The target is the nucleic acid binding OB-fold protein, tRNA/helicase-type, from Methanobacterium, or possibly one domain of it.

Target sequence: MVRRIQNNKNQGWEEVKDPEDSIWRPEAIGDEISGIYLCKETDVGIYHSNKYTLETDNGEVDVFGSAVLDKKFDDIPIGYEVKIIYQGEKPSKPPKKPFKLFQVFKRSVNPD

Starting minibinder sequence: SEEARRARRRRERRARMRRIMRKVIRANVRVIRRKIQRGAREDGLSGAIAMALIAMLMQAKQRMFDTLAEEERADEEEERAEQ

All structures and binding outcomes here are computational predictions, and none has been measured.

In the binder's first helix, Arg16 hydrogen-bonds to target Asn110, Met17 rests against that same residue, and Val24 contacts target Leu38 and Ile78. What do p.Arg16Tyr, p.Met17Tyr and p.Val24Ile do together?

Computed binding goes up, and this variant becomes the parent, the design on which further mutations are made. Tyr17 lies against target Pro111, Tyr16 grazes target Ile36 and Val109, and Ile24 keeps the valine's partners. Binder Ile20 shifts from target Val109 to Ile36, and binder Lys23 reaches target Leu38. Aromatic rings stack well on proline, so Tyr17 is a plausible contributor, though its effect is not isolated.

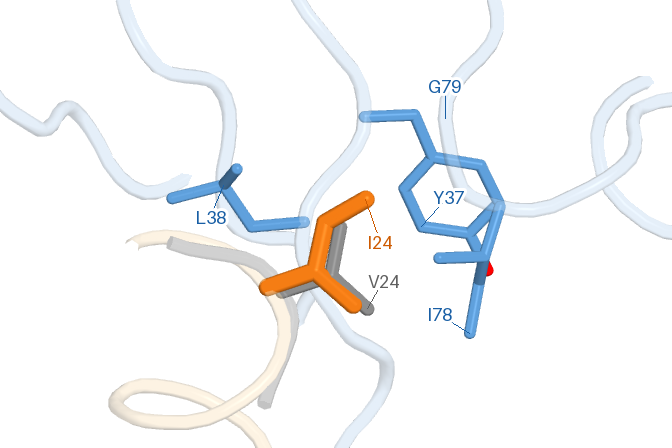
The p.Val24Ile site beside target Tyr37, Leu38, Ile78 and Gly79, with the old side chain gray, the new one orange and target residues blue. In every panel, a dashed line is a polar contact in that particular model; a bond that most other predictions lack is treated as absent in the text.

Binder Ile24 sits against target Leu38 and Ile78, while Arg33 in the first helix and Glu71 in the second have no lasting target contact. How does a variant with p.Ile24Val, p.Arg33Lys and p.Glu71Lys compare?

It ranks higher and becomes the parent. Val24 keeps both partners, and neither new lysine engages the target. Binder Arg14 now meets target Pro111, binder Asn28 meets target Cys39, and binder Arg34 no longer lies near the like-charged target Lys51. These shifts may outweigh the loss of binder Lys23's contact with target Leu38 and binder Arg38's hydrogen bond to the target Asp43 backbone.

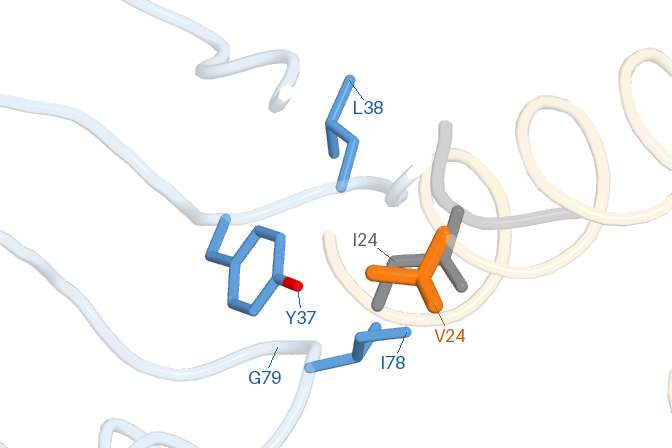
The p.Ile24Val site with target Tyr37, Leu38, Ile78 and Gly79.

Binder Tyr17 now covers target Val109, Asn110 and Pro111, Ala27 nestles against target Leu38 and Cys39, and Thr67 in the second helix has no regular partner. What follows from p.Tyr17Gln, p.Ala27Ser and p.Thr67Ile?

The variant is expected to reduce affinity sharply, so the parent stays. It cannot be placed reliably on the target, leaving its contacts unknown. Removing a ring from the proline and putting a hydroxyl beside a leucine could both be costly.

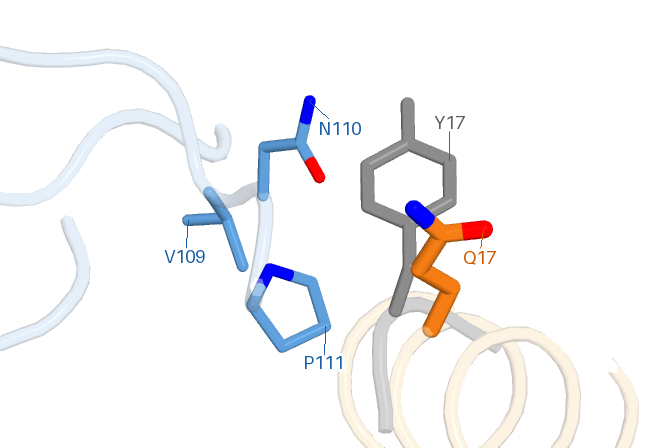
The p.Tyr17Gln site with target Val109, Asn110 and Pro111.

Neither Ala40 in the binder's first helix nor Glu72 in its second touches the target consistently. What is the effect of p.Ala40Val with p.Glu72Arg?

This variant is superior by the score and takes over as parent. Both new side chains remain out of steady contact, but binder Arg38 regains its hydrogen bond to the target Asp43 backbone. Added positive charge might suit this acidic target, although the contacts do not show how either mutation acts.

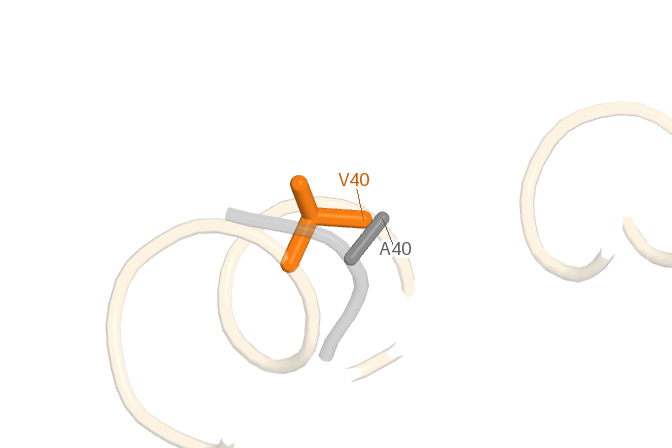
The p.Ala40Val site, with no target residue near enough to be drawn.

Binder Tyr17 spans target Val109 to Pro111, and Lys23 lies along target Glu55, forming a salt bridge. How does the design respond to p.Tyr17Ala and p.Lys23Tyr?

Computed binding goes down steeply, and the parent is kept. No dependable binding arrangement emerges. Alanine offers little of the ring's surface and tyrosine lacks the lysine's charge, so either mutation could be responsible.

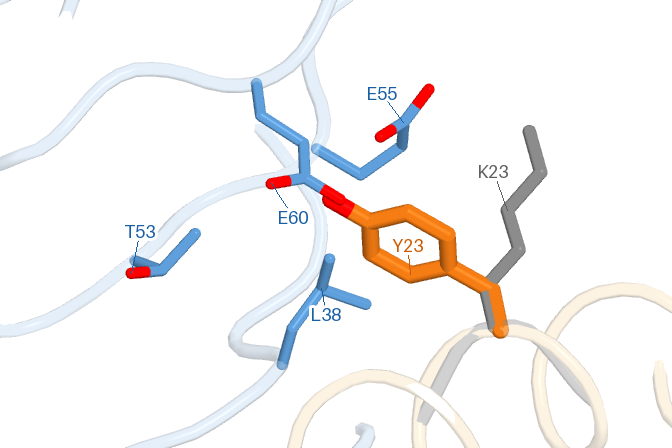
The p.Lys23Tyr site, with the variant laid onto the parent's pose, near target Leu38, Thr53, Glu55 and Glu60.

Binder Arg13 brushes target Pro111, Tyr16 lightly touches target Ile36 and Val109, and Arg34 forms a salt bridge with target Glu41. Where do p.Arg13Ala, p.Tyr16Leu and p.Arg34Gln leave the design?

It ranks far lower than the parent, which stands. Ala13 sits against target Pro111, but Leu16 and Gln34 have no steady partners, and binder Lys35 and Arg38 lose hydrogen bonds to target Thr42 and Asp43. Binder Arg14 and Lys71 gain salt bridges to target Asp112, and binder Ile20 reaches target Val109, but these apparently cannot make up for the losses.

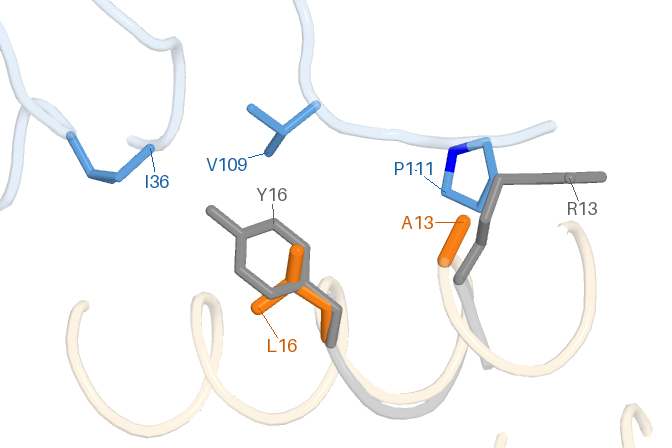
The p.Arg13Ala and p.Tyr16Leu sites with target Ile36, Val109 and Pro111.

Binder Ile20 leans on target Ile36, and Lys23 pairs with target Glu55. What happens with p.Ile20His and p.Lys23Ala?

A large reduction in affinity is expected, and the variant is dropped. Its position on the target is uncertain. Histidine brings a polar ring to a hydrophobic contact and alanine cannot form a salt bridge, either of which may matter.

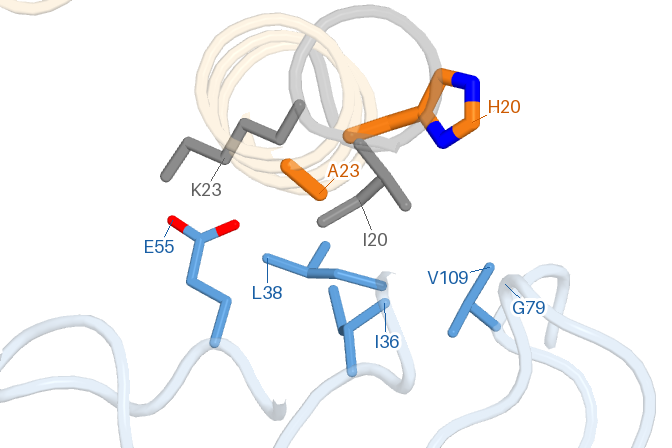
The p.Lys23Ala and p.Ile20His sites with target Ile36, Leu38, Glu55, Gly79 and Val109.

Binder Arg30 forms a salt bridge with target Glu60, while Arg38 holds target Asp43 through a salt bridge and a backbone hydrogen bond. How do p.Arg30Asn and p.Arg38Asn fare?

The pair is far inferior by the score, leaving the parent in place. Neither asparagine keeps a target contact, and no other contact changes. Short, neutral amides seem unable to stand in for long, positive side chains here, though the cost cannot be divided between the two sites.

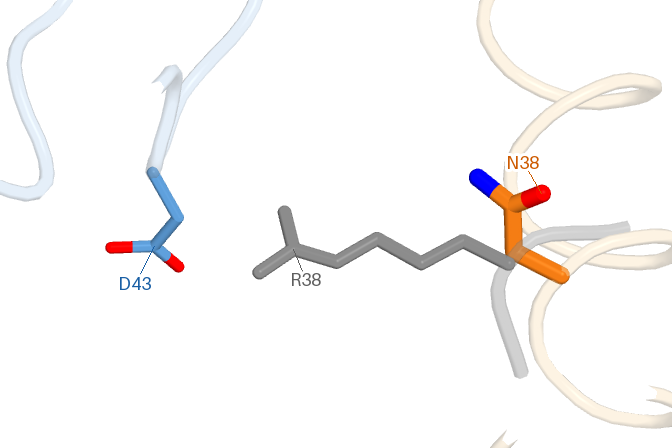
The p.Arg38Asn site with target Asp43.

Binder Arg13 only skims target Pro111, whereas Arg38 engages both the side chain and backbone of target Asp43. What comes of p.Arg13Trp with p.Arg38Gly?

Computed binding falls a long way, so neither mutation is retained. Trp13 settles on target Pro111, but binder Tyr17 loses that contact, suggesting that the rings compete. Gly38 has no partner, and binder Lys35 loses its hydrogen bond to target Thr42. Glycine may also loosen the helix.

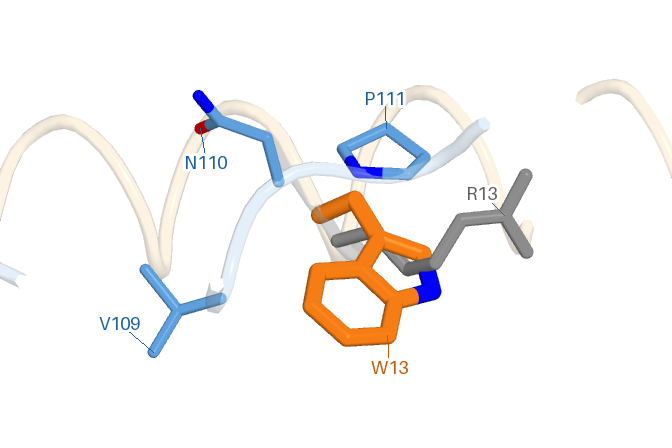
The p.Arg13Trp site with target Val109, Asn110 and Pro111.

Binder Ile20 contacts target Ile36, while Lys23 and Arg30 pair with target Glu55 and Glu60, respectively. How does the combination of p.Ile20Val, p.Lys23Arg and p.Arg30His rank?

It ranks much lower, and the parent is unchanged. The complex is too uncertain for contacts to be read. Valine has less reach than isoleucine, arginine keeps the charge in a different shape, and histidine is mostly neutral, so even chemically similar replacements may add up to a poor fit.

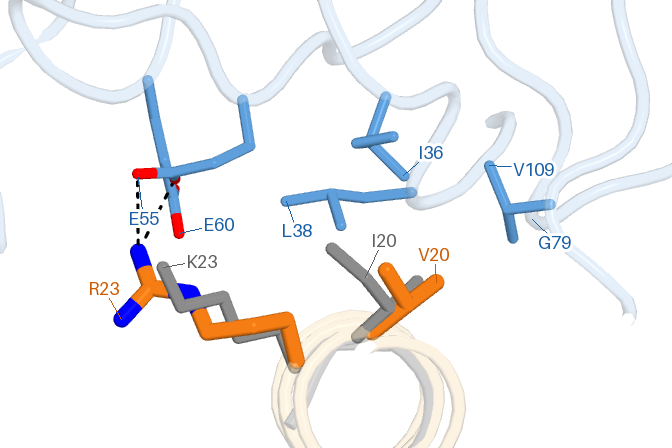
The p.Lys23Arg and p.Ile20Val sites with target Ile36, Leu38, Glu55, Glu60, Gly79 and Val109.

Binder Arg14 touches target Pro111, Tyr17 covers target Val109 to Pro111, and Asn28 contacts target Cys39 while hydrogen-bonding to the target Leu38 backbone. What do p.Arg14Val, p.Tyr17Phe and p.Asn28Gly bring?

They are expected to reduce affinity greatly and are not carried forward. Val14 and Phe17 preserve their predecessors' contacts, but Gly28 loses the hydrogen bond and only just reaches target Cys39. That makes position 28 the likeliest cause, without clearing the other two.

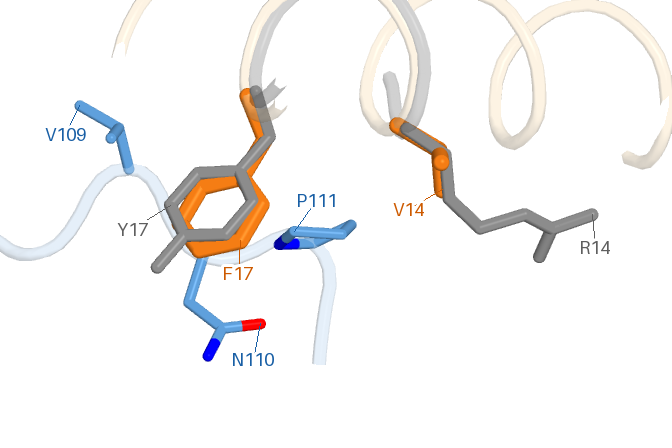
The p.Tyr17Phe and p.Arg14Val sites with target Val109, Asn110 and Pro111.

Binder Arg34 and Arg38, one helical turn apart, form salt bridges with target Glu41 and Asp43, respectively. What is the result of p.Arg34Val and p.Arg38Gly?

The parent stays, as this variant is far inferior by the score. No trustworthy placement is found. Neither replacement can pair with a carboxylate, and both favor a helix less than arginine does, which may leave this end of the interface unanchored.

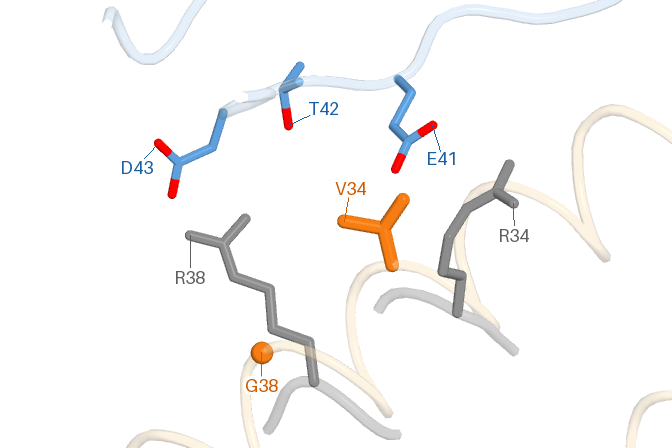
The p.Arg34Val and p.Arg38Gly sites, with the variant laid onto the parent's pose, near target Glu41, Thr42 and Asp43.

Binder Asn28 hydrogen-bonds to the target Leu38 backbone beside Cys39, and Lys35 hydrogen-bonds to target Thr42. How do p.Asn28Glu and p.Lys35Arg affect the prediction?

Computed binding goes down markedly, and the variant is set aside. Glu28 makes only glancing contact with target Leu38, Cys39 and Ile78, and Arg35 finds no steady partner. Both hydrogen bonds are gone. A charged glutamate cannot donate one as asparagine can, and positive charge alone seems insufficient at position 35.

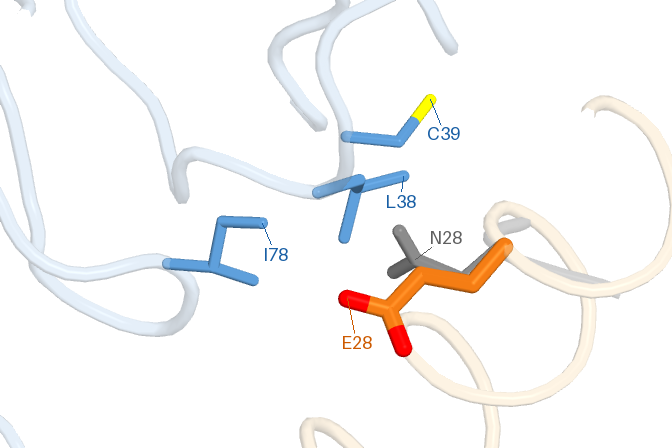
The p.Asn28Glu site with target Leu38, Cys39 and Ile78.

Binder Arg13 grazes target Pro111, Val31 fits against target Cys39 and Glu41, and Lys35 bonds to target Thr42. What should be expected from p.Arg13Tyr, p.Val31Trp and p.Lys35Tyr?

The variant ranks far lower and does not replace the parent. How it would sit on the target is unresolved. Tryptophan may be too bulky for the valine's space, and tyrosine may not reproduce the lysine's hydrogen bond.

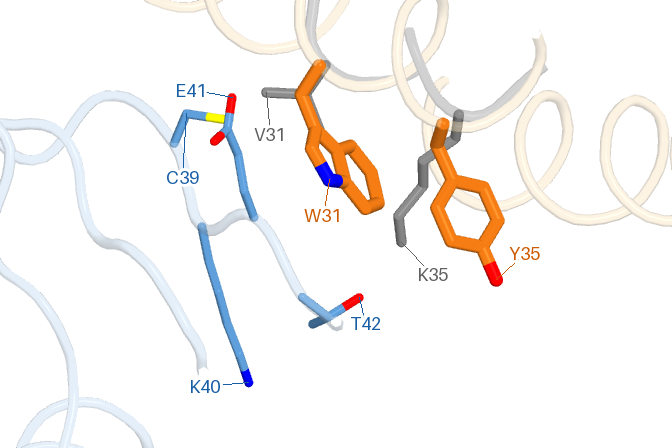
The p.Val31Trp and p.Lys35Tyr sites with target Cys39, Lys40, Glu41 and Thr42.

Binder Tyr16 lies lightly on target Ile36 and Val109, and Ala27 sits against target Leu38 and Cys39. What changes with p.Tyr16Lys and p.Ala27Leu?

Affinity is expected to drop considerably, so the parent is retained. Lys16 makes no lasting contact, while Leu27 keeps the alanine's partners. Binder Lys23 shifts from lying along target Glu55 toward target Leu38 and Glu60, forming a salt bridge with the latter as binder Arg30 loses its own. Binder Val31 also leaves target Cys39. The larger leucine probably crowds its neighbors.

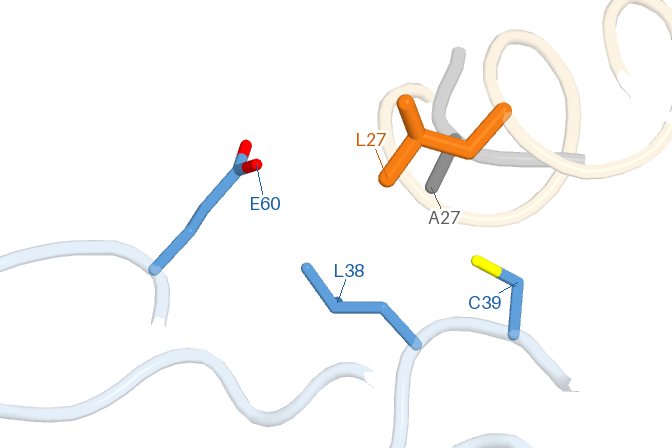
The p.Ala27Leu site with target Leu38, Cys39 and Glu60.

Binder Tyr16 brushes target Ile36 and Val109, Tyr17 rests on target Val109 to Pro111, and Arg34 pairs with target Glu41. How does a variant carrying p.Tyr16Lys, p.Tyr17Leu and p.Arg34Tyr perform?

By the score it is greatly inferior, and it is discarded. The prediction settles on no reliable complex. Giving up both rings near one end of the interface and a salt bridge near the other could weaken both regions at once.

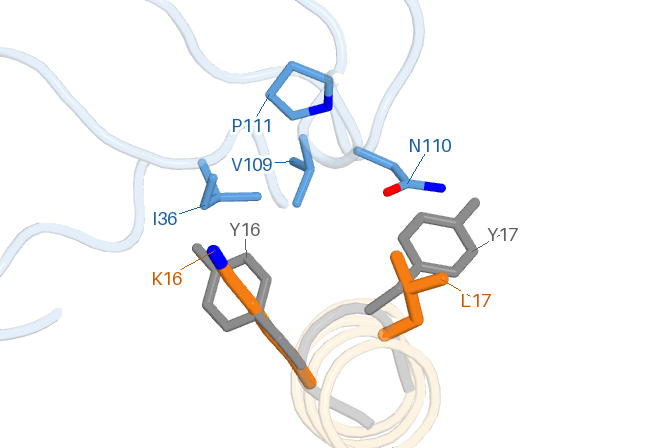
The p.Tyr17Leu and p.Tyr16Lys sites with target Ile36, Val109, Asn110 and Pro111.

Binder Tyr17 lies over target Val109 to Pro111, and Val24 meets target Leu38 and Ile78. What is predicted for p.Tyr17Phe with p.Val24Gln?

Computed binding goes down by a wide margin, and the parent stands. The variant's contacts cannot be assigned with confidence. Since Phe17 kept the tyrosine's contacts earlier, suspicion falls on polar Gln24 at a hydrophobic patch. Both Phe17 variants rank much lower, however, so the missing hydroxyl may matter too.

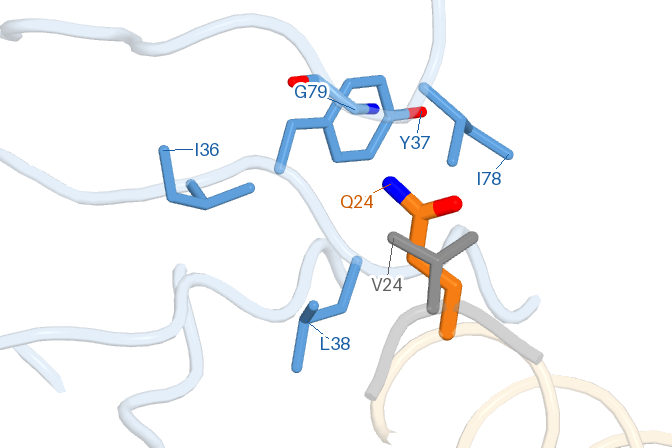
The p.Val24Gln site with target Ile36, Tyr37, Leu38, Ile78 and Gly79.

Binder Val31 contacts target Cys39 and Glu41, and Arg34 forms a salt bridge with that same glutamate. How do p.Val31Gly and p.Arg34Tyr compare with the parent?

Together they rank much lower and are not kept. Neither new residue stays in contact with the target. Binder Ala27, Asn28 and Arg30 also lose contacts with target Leu38, Cys39 and Glu60, respectively. The original pair may therefore help seat the whole middle of the interface.

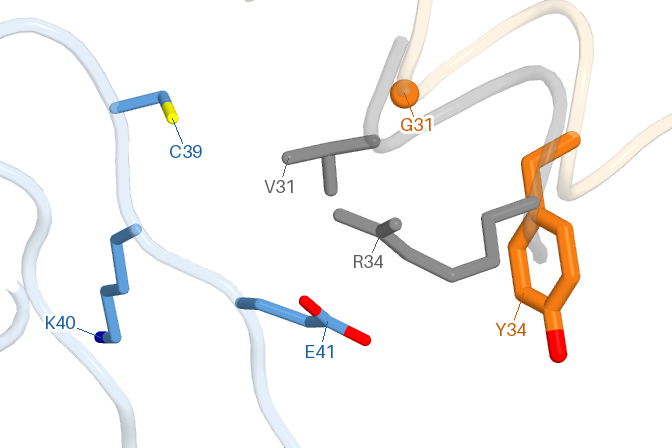
The p.Val31Gly and p.Arg34Tyr sites with target Cys39, Lys40 and Glu41.

Binder Tyr16 skims target Ile36 and Val109, Val24 rests on target Leu38 and Ile78, and Asn28 touches target Cys39 and bonds to the target Leu38 backbone. What do p.Tyr16Val, p.Val24Trp and p.Asn28Ile do?

They are expected to reduce affinity substantially, so the parent remains. No credible docked arrangement results. Tryptophan may overfill a site that accommodates valine or isoleucine, and Ile28 has no side-chain hydrogen-bond donor.

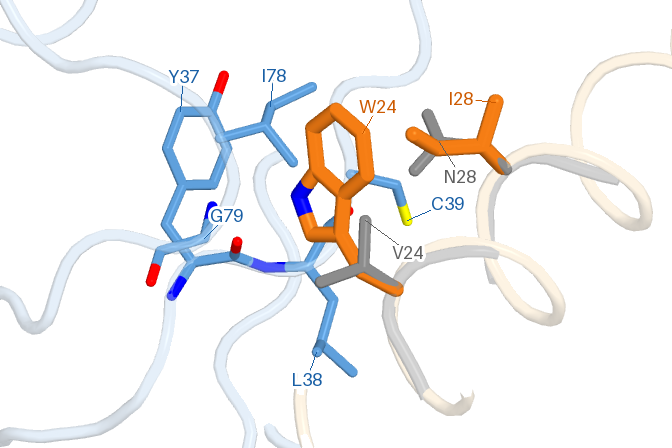
The p.Val24Trp and p.Asn28Ile sites, with the variant laid onto the parent's pose, near target Tyr37, Leu38, Cys39, Ile78 and Gly79.

The best design overall is the fourth variant, which ranks far higher than the start and has a confidently predicted interface. It carries p.Arg16Tyr, p.Met17Tyr, p.Arg33Lys, p.Ala40Val, p.Glu71Lys and p.Glu72Arg, with position 24 back at valine.

Final sequence: SEEARRARRRRERRAYYRRIMRKVIRANVRVIKRKIQRGVREDGLSGAIAMALIAMLMQAKQRMFDTLAEKRRADEEEERAEQ

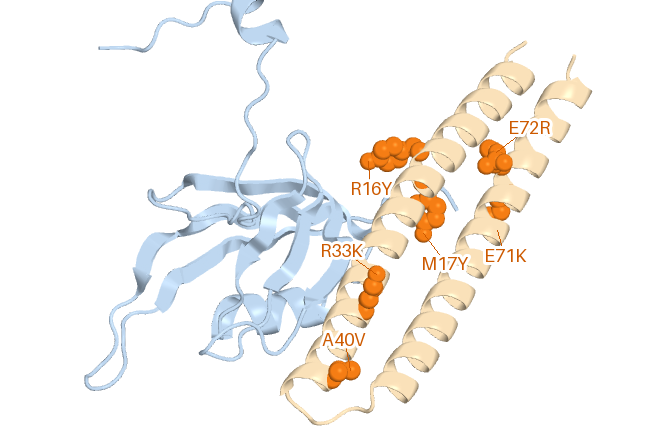
The whole final complex, with the target pale blue, the binder pale orange and side chains that differ from the start as orange spheres.

Every variant combines mutations, so preferences at single positions are inferences. The predictions favor one helix carrying the interface, with Tyr17 over target Val109 to Pro111, Arg14 beside that proline, and Tyr16 retained nearby. In the middle they favor compact hydrophobic side chains: Ile20 on target Ile36, Val24 on target Leu38 and Ile78, Ala27 on target Leu38 and Cys39, and Val31 on target Cys39 and Glu41. Asn28 supplies a hydrogen bond to the target Leu38 backbone, and Lys35 one to target Thr42.

They also favor long, positive side chains facing the target's acids: binder Lys23, Arg30, Arg34 and Arg38 pair with target Glu55, Glu60, Glu41 and Asp43, respectively. The predictions argue against neutralizing those charges, removing the ring at binder position 17, placing polar or bulky residues at the compact hydrophobic sites, giving up the hydrogen bonds at 28 and 35, or introducing glycine along the binding face.